The binder in these trials, a nanobody, covers a patch of loops on a pentapeptide repeat-containing protein from an Actinomycetes bacterium. The patch is rich in aromatic side chains, with charged and polar residues among them. Every structure and outcome here comes from computation rather than measurement.

Target sequence: MDSSIDLNGGQLASRDFSGADLSNADLSSSNLWRANLCEVDLSGANLCRAFLCEVDLTGANLSNADLSGADLWSANLTGANLSGATLTGANMSGSNLEGAILPHNFGKIDSWSAGAWPTTLWPEGYGPVS

Starting nanobody: QVKLEESGGGLVQAGRSLRLSCAASEHLFSDNPIGWFRQAPGKERESVAVIYSRFDIRSYADSVKGRFTISRDNAKKTLYLQMNSLKPEDTAVYYCAAQGSSWSEAASWGQGTQVTVSS

Modelled complex:
Amino acid sequence: MDSSIDLNGGQLASRDFSGADLSNADLSSSNLWRANLCEVDLSGANLCRAFLCEVDLTGANLSNADLSGADLWSANLTGANLSGATLTGANMSGSNLEGAILPHNFGKIDSWSAGAWPTTLWPEGYGPVS
Amino acid sequence: QVKLEESGGGLVQAGRSLRLSCAASEHLFSDNPIGWFRQAPGKERESVAVIYSRFDIRSYADSVKGRFTISRDNAKKTLYLQMNSLKPEDTAVYYCAAQGSSWSEAASWGQGTQVTVSS
Repeated sequence: MDSSIDLNGGQLASRDFSGADLSNADLSSSNLWRANLCEVDLSGANLCRAFLCEVDLTGANLSNADLSGADLWSANLTGANLSGATLTGANMSGSNLEGAILPHNFGKIDSWSAGAWPTTLWPEGYGPVS
Repeated sequence: QVKLEESGGGLVQAGRSLRLSCAASEHLFSDNPIGWFRQAPGKERESVAVIYSRFDIRSYADSVKGRFTISRDNAKKTLYLQMNSLKPEDTAVYYCAAQGSSWSEAASWGQGTQVTVSS
């Protein structure tokens, strides 16, 4: 059995998974700090409580992924597909979501205080009310 | 909301060292990052060094790697930045910051401490 499909709790910081097929993988609770996940297929993946701070998810397919409780602080999600993803309790502070497709029922995030850093970069039509 | 107060800045010659301290009003407890940031005149605020409590990860800006060391003492509620081999380009107001206990809370920032590096 290939244990790379089940990566629960894995120590995967700074790994290069760019373009990989990780659809439906179990990456829950894994350390993916600064991993390269550019254009990765994570559709349907379990990323519950994953540590994704400073990760590169540019253009990644996260459709229907479970990101509940994931930490995406300062992540690059530019152009990522999050349609159908679960983001309950996820930390999106400081992430770049420009061009991302957000889940249909994505809730409004509370306003940042003036001067907060890092600034979250929202797709057109999302983010704090100005 | 934790209150933060920086100290240890000043005027120093290039090549010398400074140690910045950040005293916190309460236990620095969070999965969220805490760290040092700086703003030079006419520039945007930038990350210098950040600790992620989960996995005890320390992240440094490329411009300070190998010269700066972030550390903390949780018993003393204090975050430190050891700055070695200082360059004039390190001149900035240095801030410590801690993200709130949930991602929707505003970050807590200190008032800053000036570091000026002369050649």

Numbering runs sequentially along each chain, not by an antibody scheme. All mutations are in the binder, and each trial is compared with the working design, the best one so far.

## Trial 1: position 33

Q: Does p.Pro33Ile improve binding to the target?

A: Yes, an improvement is predicted. Both residues at this CDR1 position rest against target Trp73, but isoleucine's branched side chain may cover the ring better. Elsewhere, binder Trp103 gains contact with target Asp71, while binder Arg54 loses a hydrogen bond to the backbone of target Ser29. Ile33 joins the working design.

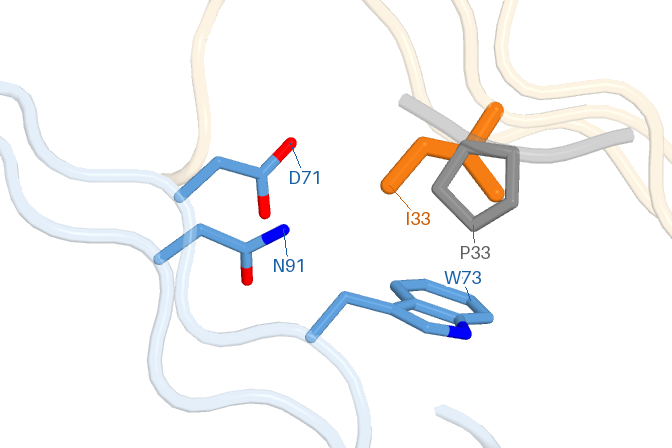
The p.Pro33Ile site beside target Asp71, Trp73 and Asn91, with the old side chain gray, the new one orange and target residues blue. In every panel, a dashed line is a polar contact in that particular model; the text follows the consensus of the predictions, so the two can differ.

## Trial 2: positions 33 and 104

Q: Does p.Ile33Pro + p.Ser104Asn make this a weaker binder?

A: Yes, it is predicted to be weaker. The restored proline leaves target Trp73 and only grazes Trp117. In CDR3, Asn104 swaps a faint contact with target Ser113 for faint ones with Ser111 and Trp112. Trial 1 makes the proline a suspect, though the asparagine may contribute. Neither is kept.

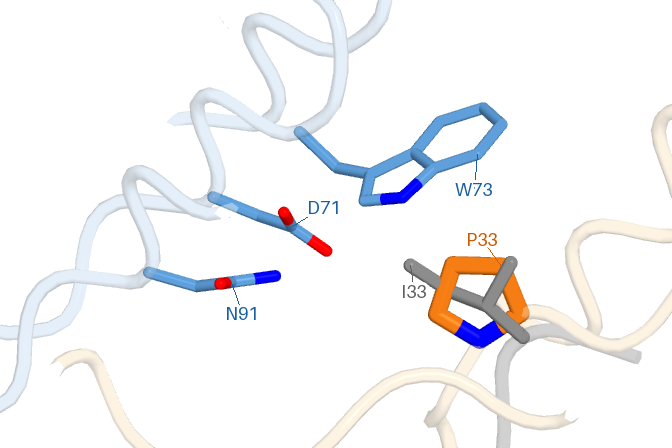
The p.Ile33Pro site with target Asp71, Trp73 and Asn91.

## Trial 3: position 52

Q: Would p.Tyr52Met hurt the binder's grip?

A: No, predicted binding holds about steady. Tyr52, in CDR2, lies against target Trp33, Phe51, Cys53, Glu54 and Trp73, and hydrogen-bonds to that glutamate. Flexible methionine reaches the same residues without the bond, suggesting that filling the space matters more than the hydroxyl. With nothing gained, Tyr52 stays.

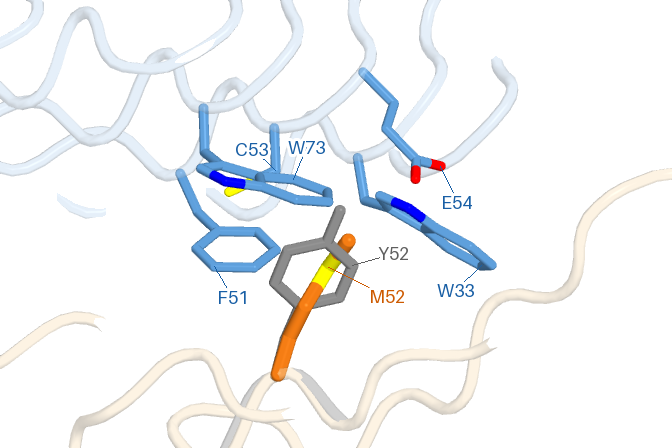
The p.Tyr52Met site among target Trp33, Phe51, Cys53, Glu54 and Trp73.

## Trial 4: position 54

Q: How does p.Arg54Gly alter recognition of the target?

A: Predicted recognition worsens sharply. This CDR2 arginine hydrogen-bonds to the backbone of target Arg49 and leans on Phe51. Glycine has no side chain for either job and may loosen the loop. The variant cannot be placed reliably on the target, and Arg54 remains.

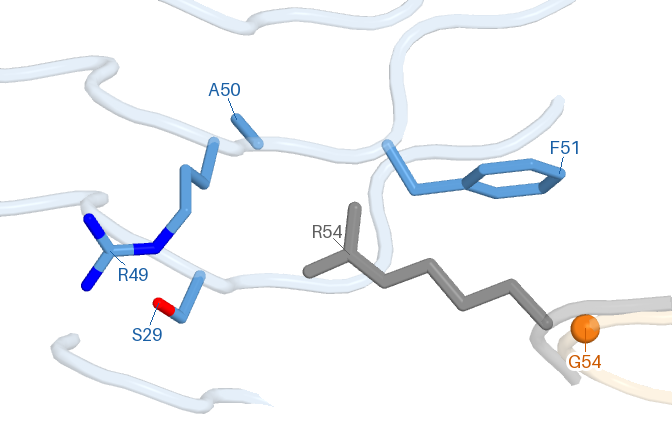
The p.Arg54Gly site with target Ser29, Arg49, Ala50 and Phe51.

## Trial 5: position 59

Q: Does p.Ser59Lys make the association less stable?

A: Yes, far less stable in the prediction. Little Ser59, in CDR2, sits against target Trp33 and hydrogen-bonds to Glu54. Lysine might seem a natural partner for that glutamate, but no dependable binding arrangement emerges. It may be too long, or repelled by nearby target Arg34. Serine stays.

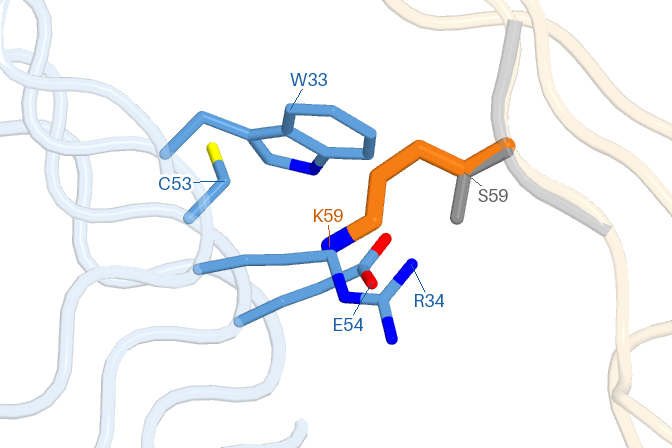
The p.Ser59Lys variant laid onto the earlier pose, with target Trp33, Arg34, Cys53 and Glu54.

## Trial 6: position 52

Q: Is p.Tyr52His an improvement in binding?

A: No, the prediction is a regression. Histidine keeps target Phe51, Cys53 and Trp73 but loses Trp33 and Glu54, and binder Arg54 slips off target Phe51. Since methionine managed without the hydrogen bond, the smaller, more polar ring probably fails to fill the site. Tyr52 is retained.

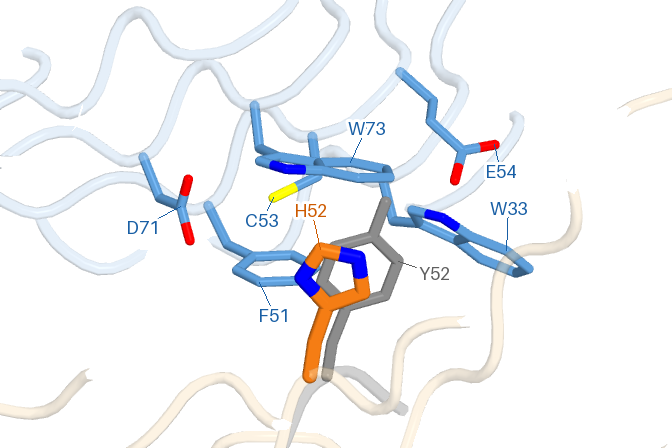
The p.Tyr52His site among target Trp33, Phe51, Cys53, Glu54, Asp71 and Trp73.

## Trial 7: position 99

Q: Does p.Gln99Phe weaken the binder?

A: No, it is predicted to bind more strongly. This CDR3 position trades a hydrogen bond to target Ser93 for packing against Trp73, Trp117 and Pro118. A flat, nonpolar ring suits tryptophan and proline neighbours, and burying them together plausibly outweighs the lost bond. Phe99 enters the working design.

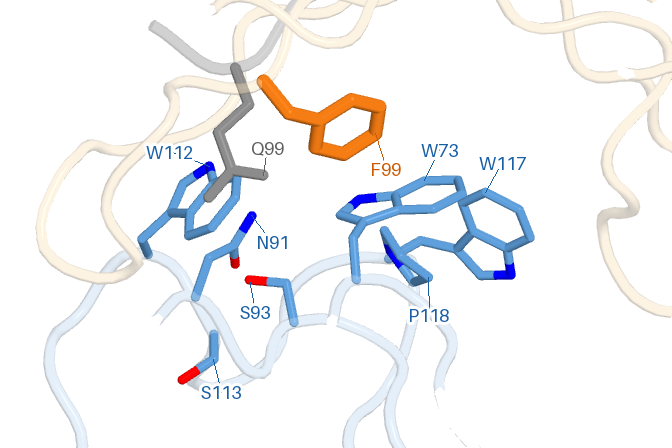
The p.Gln99Phe site with target Trp73, Asn91, Ser93, Trp112, Ser113, Trp117 and Pro118.

## Trial 8: position 33

Q: Would p.Ile33Thr loosen the binder's hold?

A: Yes, it is expected to weaken binding. Threonine is branched like isoleucine but shorter and polar. It loses target Trp73 and finds no lasting replacement, so nonpolar reach seems to be what counts. Ile33 stays.

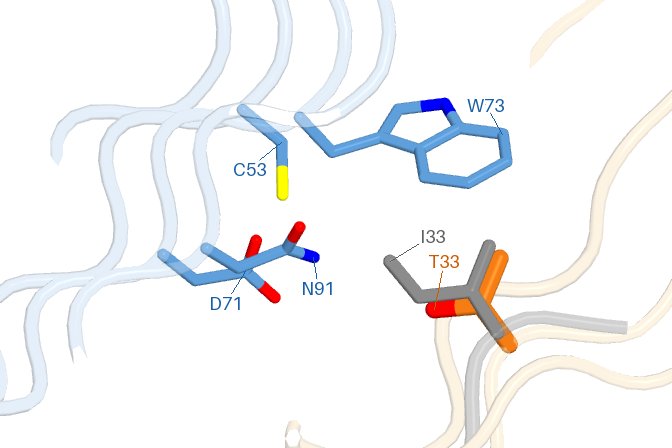
The p.Ile33Thr site with target Cys53, Asp71, Trp73 and Asn91.

## Trial 9: position 59

Q: What does p.Ser59Asp do to recognition?

A: Modelled recognition becomes much worse. Serine hydrogen-bonds to both Arg34 and Glu54 on the target. Aspartate still touches target Trp33 and forms a salt bridge with Arg34, but brings negative charge close to Glu54. Binder Tyr52 also loses its packing on that glutamate, and binder Arg45 leaves target Trp117. Between opposite charges, a small neutral residue apparently fits best, and Ser59 is kept.

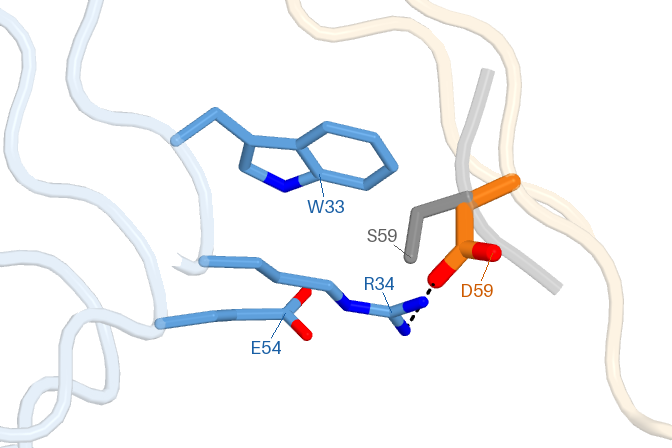
The p.Ser59Asp site with target Trp33, Arg34 and Glu54.

## Trial 10: position 55

Q: Does p.Phe55Met destabilise the complex?

A: Yes, the computed association is less stable. Both residues at this CDR2 position touch target Asn31 and Phe51, so the local contacts do not explain the drop. A rigid ring may fit better, and binder Arg45 does lose contact with target Trp117. Phe55 remains.

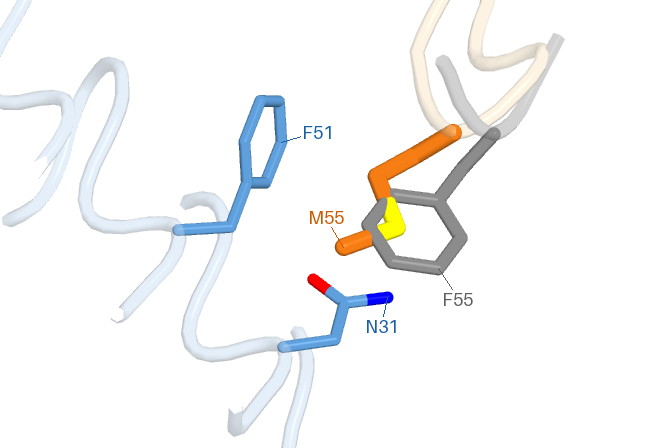
The p.Phe55Met site, with the old binder laid onto the new pose, beside target Asn31 and Phe51.

## Trial 11: positions 52 and 102

Q: Does p.Tyr52Trp + p.Ser102Asp improve binding?

A: No, a large regression is predicted, with no trustworthy pose. Tryptophan may overcrowd the space tyrosine fills among target Phe51, Cys53, Glu54 and Trp73. Ser102, in CDR3, had no stable target contact, but a new charge could disturb its loop. The effects cannot be separated, and both mutations are dropped.

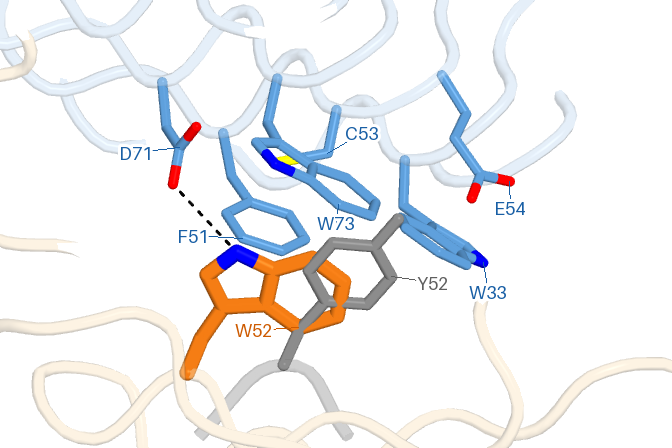
The p.Tyr52Trp site with target Trp33, Phe51, Cys53, Glu54, Asp71 and Trp73.

## Trial 12: position 99

Q: Does p.Phe99Val make the binder weaker?

A: Yes, weaker by prediction. Valine still meets target Trp73 but falls short of Trp117 and Pro118. Being nonpolar is apparently not enough without the size to span the site. Phe99 stays.

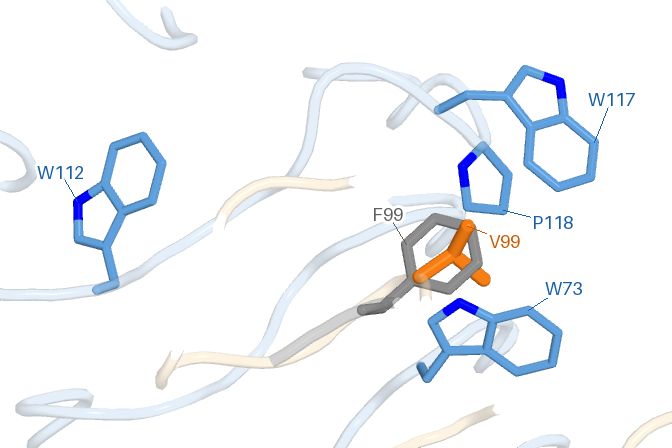
The p.Phe99Val site with target Trp73, Trp112, Trp117 and Pro118.

## Trial 13: positions 103 and 106

Q: Would p.Trp103Tyr + p.Ala106Gly hurt the grip?

A: No, it is predicted to improve it. Trp103 hydrogen-bonded to the backbone of target Ala90 and touched Ala90, Asn91, Met92, Ile109, Trp112 and Trp122, whereas Tyr103 holds no consistent contact. Gly106 just brushes target Trp112, where alanine had no steady partner. These contacts do not explain the gain. CDR3 may settle more comfortably, but neither mutation can be credited alone. Both join the working design.

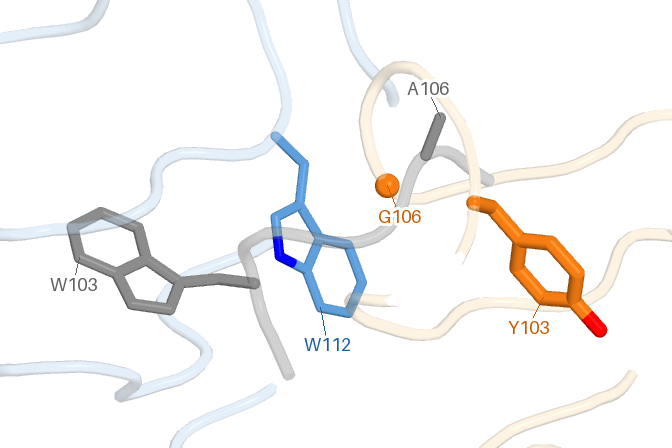
The p.Trp103Tyr + p.Ala106Gly sites, with the old binder laid onto the new pose, and target Trp112.

## Trial 14: positions 57 and 105

Q: How does p.Ile57Tyr + p.Glu105Phe change recognition?

A: Predicted recognition deteriorates greatly. In CDR2, Ile57 touched only target Trp33, while tyrosine adds Ala13, Asn31 and Phe51, with a hydrogen bond to Asn31. In CDR3, Phe105 skims target Ser93 where glutamate skimmed Ser113. The contacts offer no clear cause, though trading a charge for a largely unburied ring could be costly. Neither is kept.

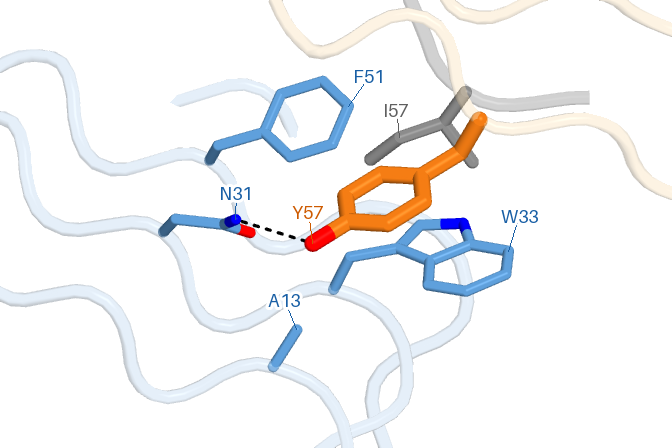
The p.Ile57Tyr site with target Ala13, Asn31, Trp33 and Phe51.

## Trial 15: position 99

Q: Does p.Phe99Gln make the association less stable?

A: Yes, much less stable as modelled. Phenylalanine's packing against target Trp117 and Pro118 gives way to glancing contacts with Trp73, Asn91, Ser93 and Trp117. The binder shifts, and its Tyr103 now meets target Asn91. The ring appears to anchor this end of the interface, so Phe99 stays.

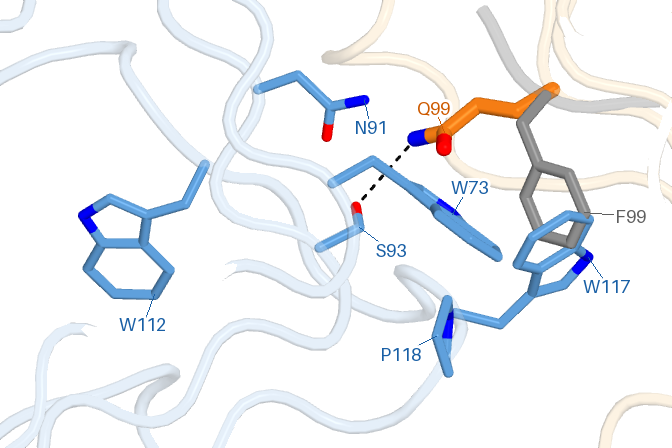
The p.Phe99Gln site with target Trp73, Asn91, Ser93, Trp112, Trp117 and Pro118.

## Trial 16: position 57

Q: Does p.Ile57Tyr alone improve binding?

A: No, predicted binding is about the same. Tyrosine keeps target Trp33, adds Phe51 and Asn31, and hydrogen-bonds to the latter, all without a net gain. This suggests that the loss in trial 14 came from p.Glu105Phe, alone or in combination. Ile57 remains.

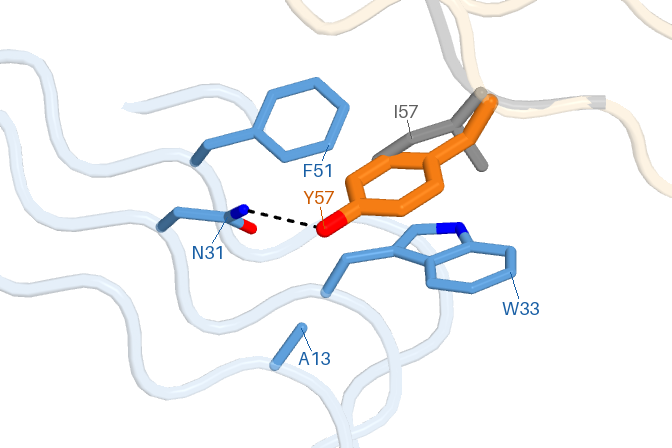
The p.Ile57Tyr site with target Ala13, Asn31, Trp33 and Phe51.

## What this target wants

The best design comes from trial 13 and carries p.Pro33Ile + p.Gln99Phe + p.Trp103Tyr + p.Ala106Gly. Its predicted binding is far better than the starting nanobody's, with moderate confidence in the modelled interface.

Final sequence: QVKLEESGGGLVQAGRSLRLSCAASEHLFSDNIIGWFRQAPGKERESVAVIYSRFDIRSYADSVKGRFTISRDNAKKTLYLQMNSLKPEDTAVYYCAAFGSSYSEGASWGQGTQVTVSS

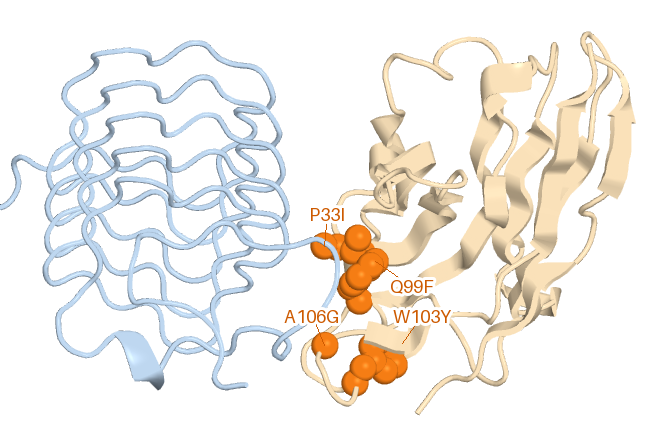
The final complex, with the target pale blue, the binder pale orange and side chains that differ from the start as orange spheres.

The predictions favor covering the target's aromatic rings with well-sized nonpolar side chains: binder Ile33 on target Trp73, and binder Phe99 on target Trp117 and Pro118. Framework residues Phe37, Arg45 and Trp109 also surround that Trp117, though none was varied.

In CDR2, they favor tyrosine or methionine at 52, arginine at 54 and phenylalanine at 55, all against target Phe51. Position 57 accepts isoleucine or tyrosine, while 59 prefers small, neutral serine between target Arg34 and Glu54. In CDR3, Tyr103 and Gly106 are favored as a pair.

The predictions argue against either charge at 59, glycine at 54, histidine at 52, shorter or polar residues at 33 and 99, and probably phenylalanine at 105. Extra contacts alone do not guarantee better predicted binding.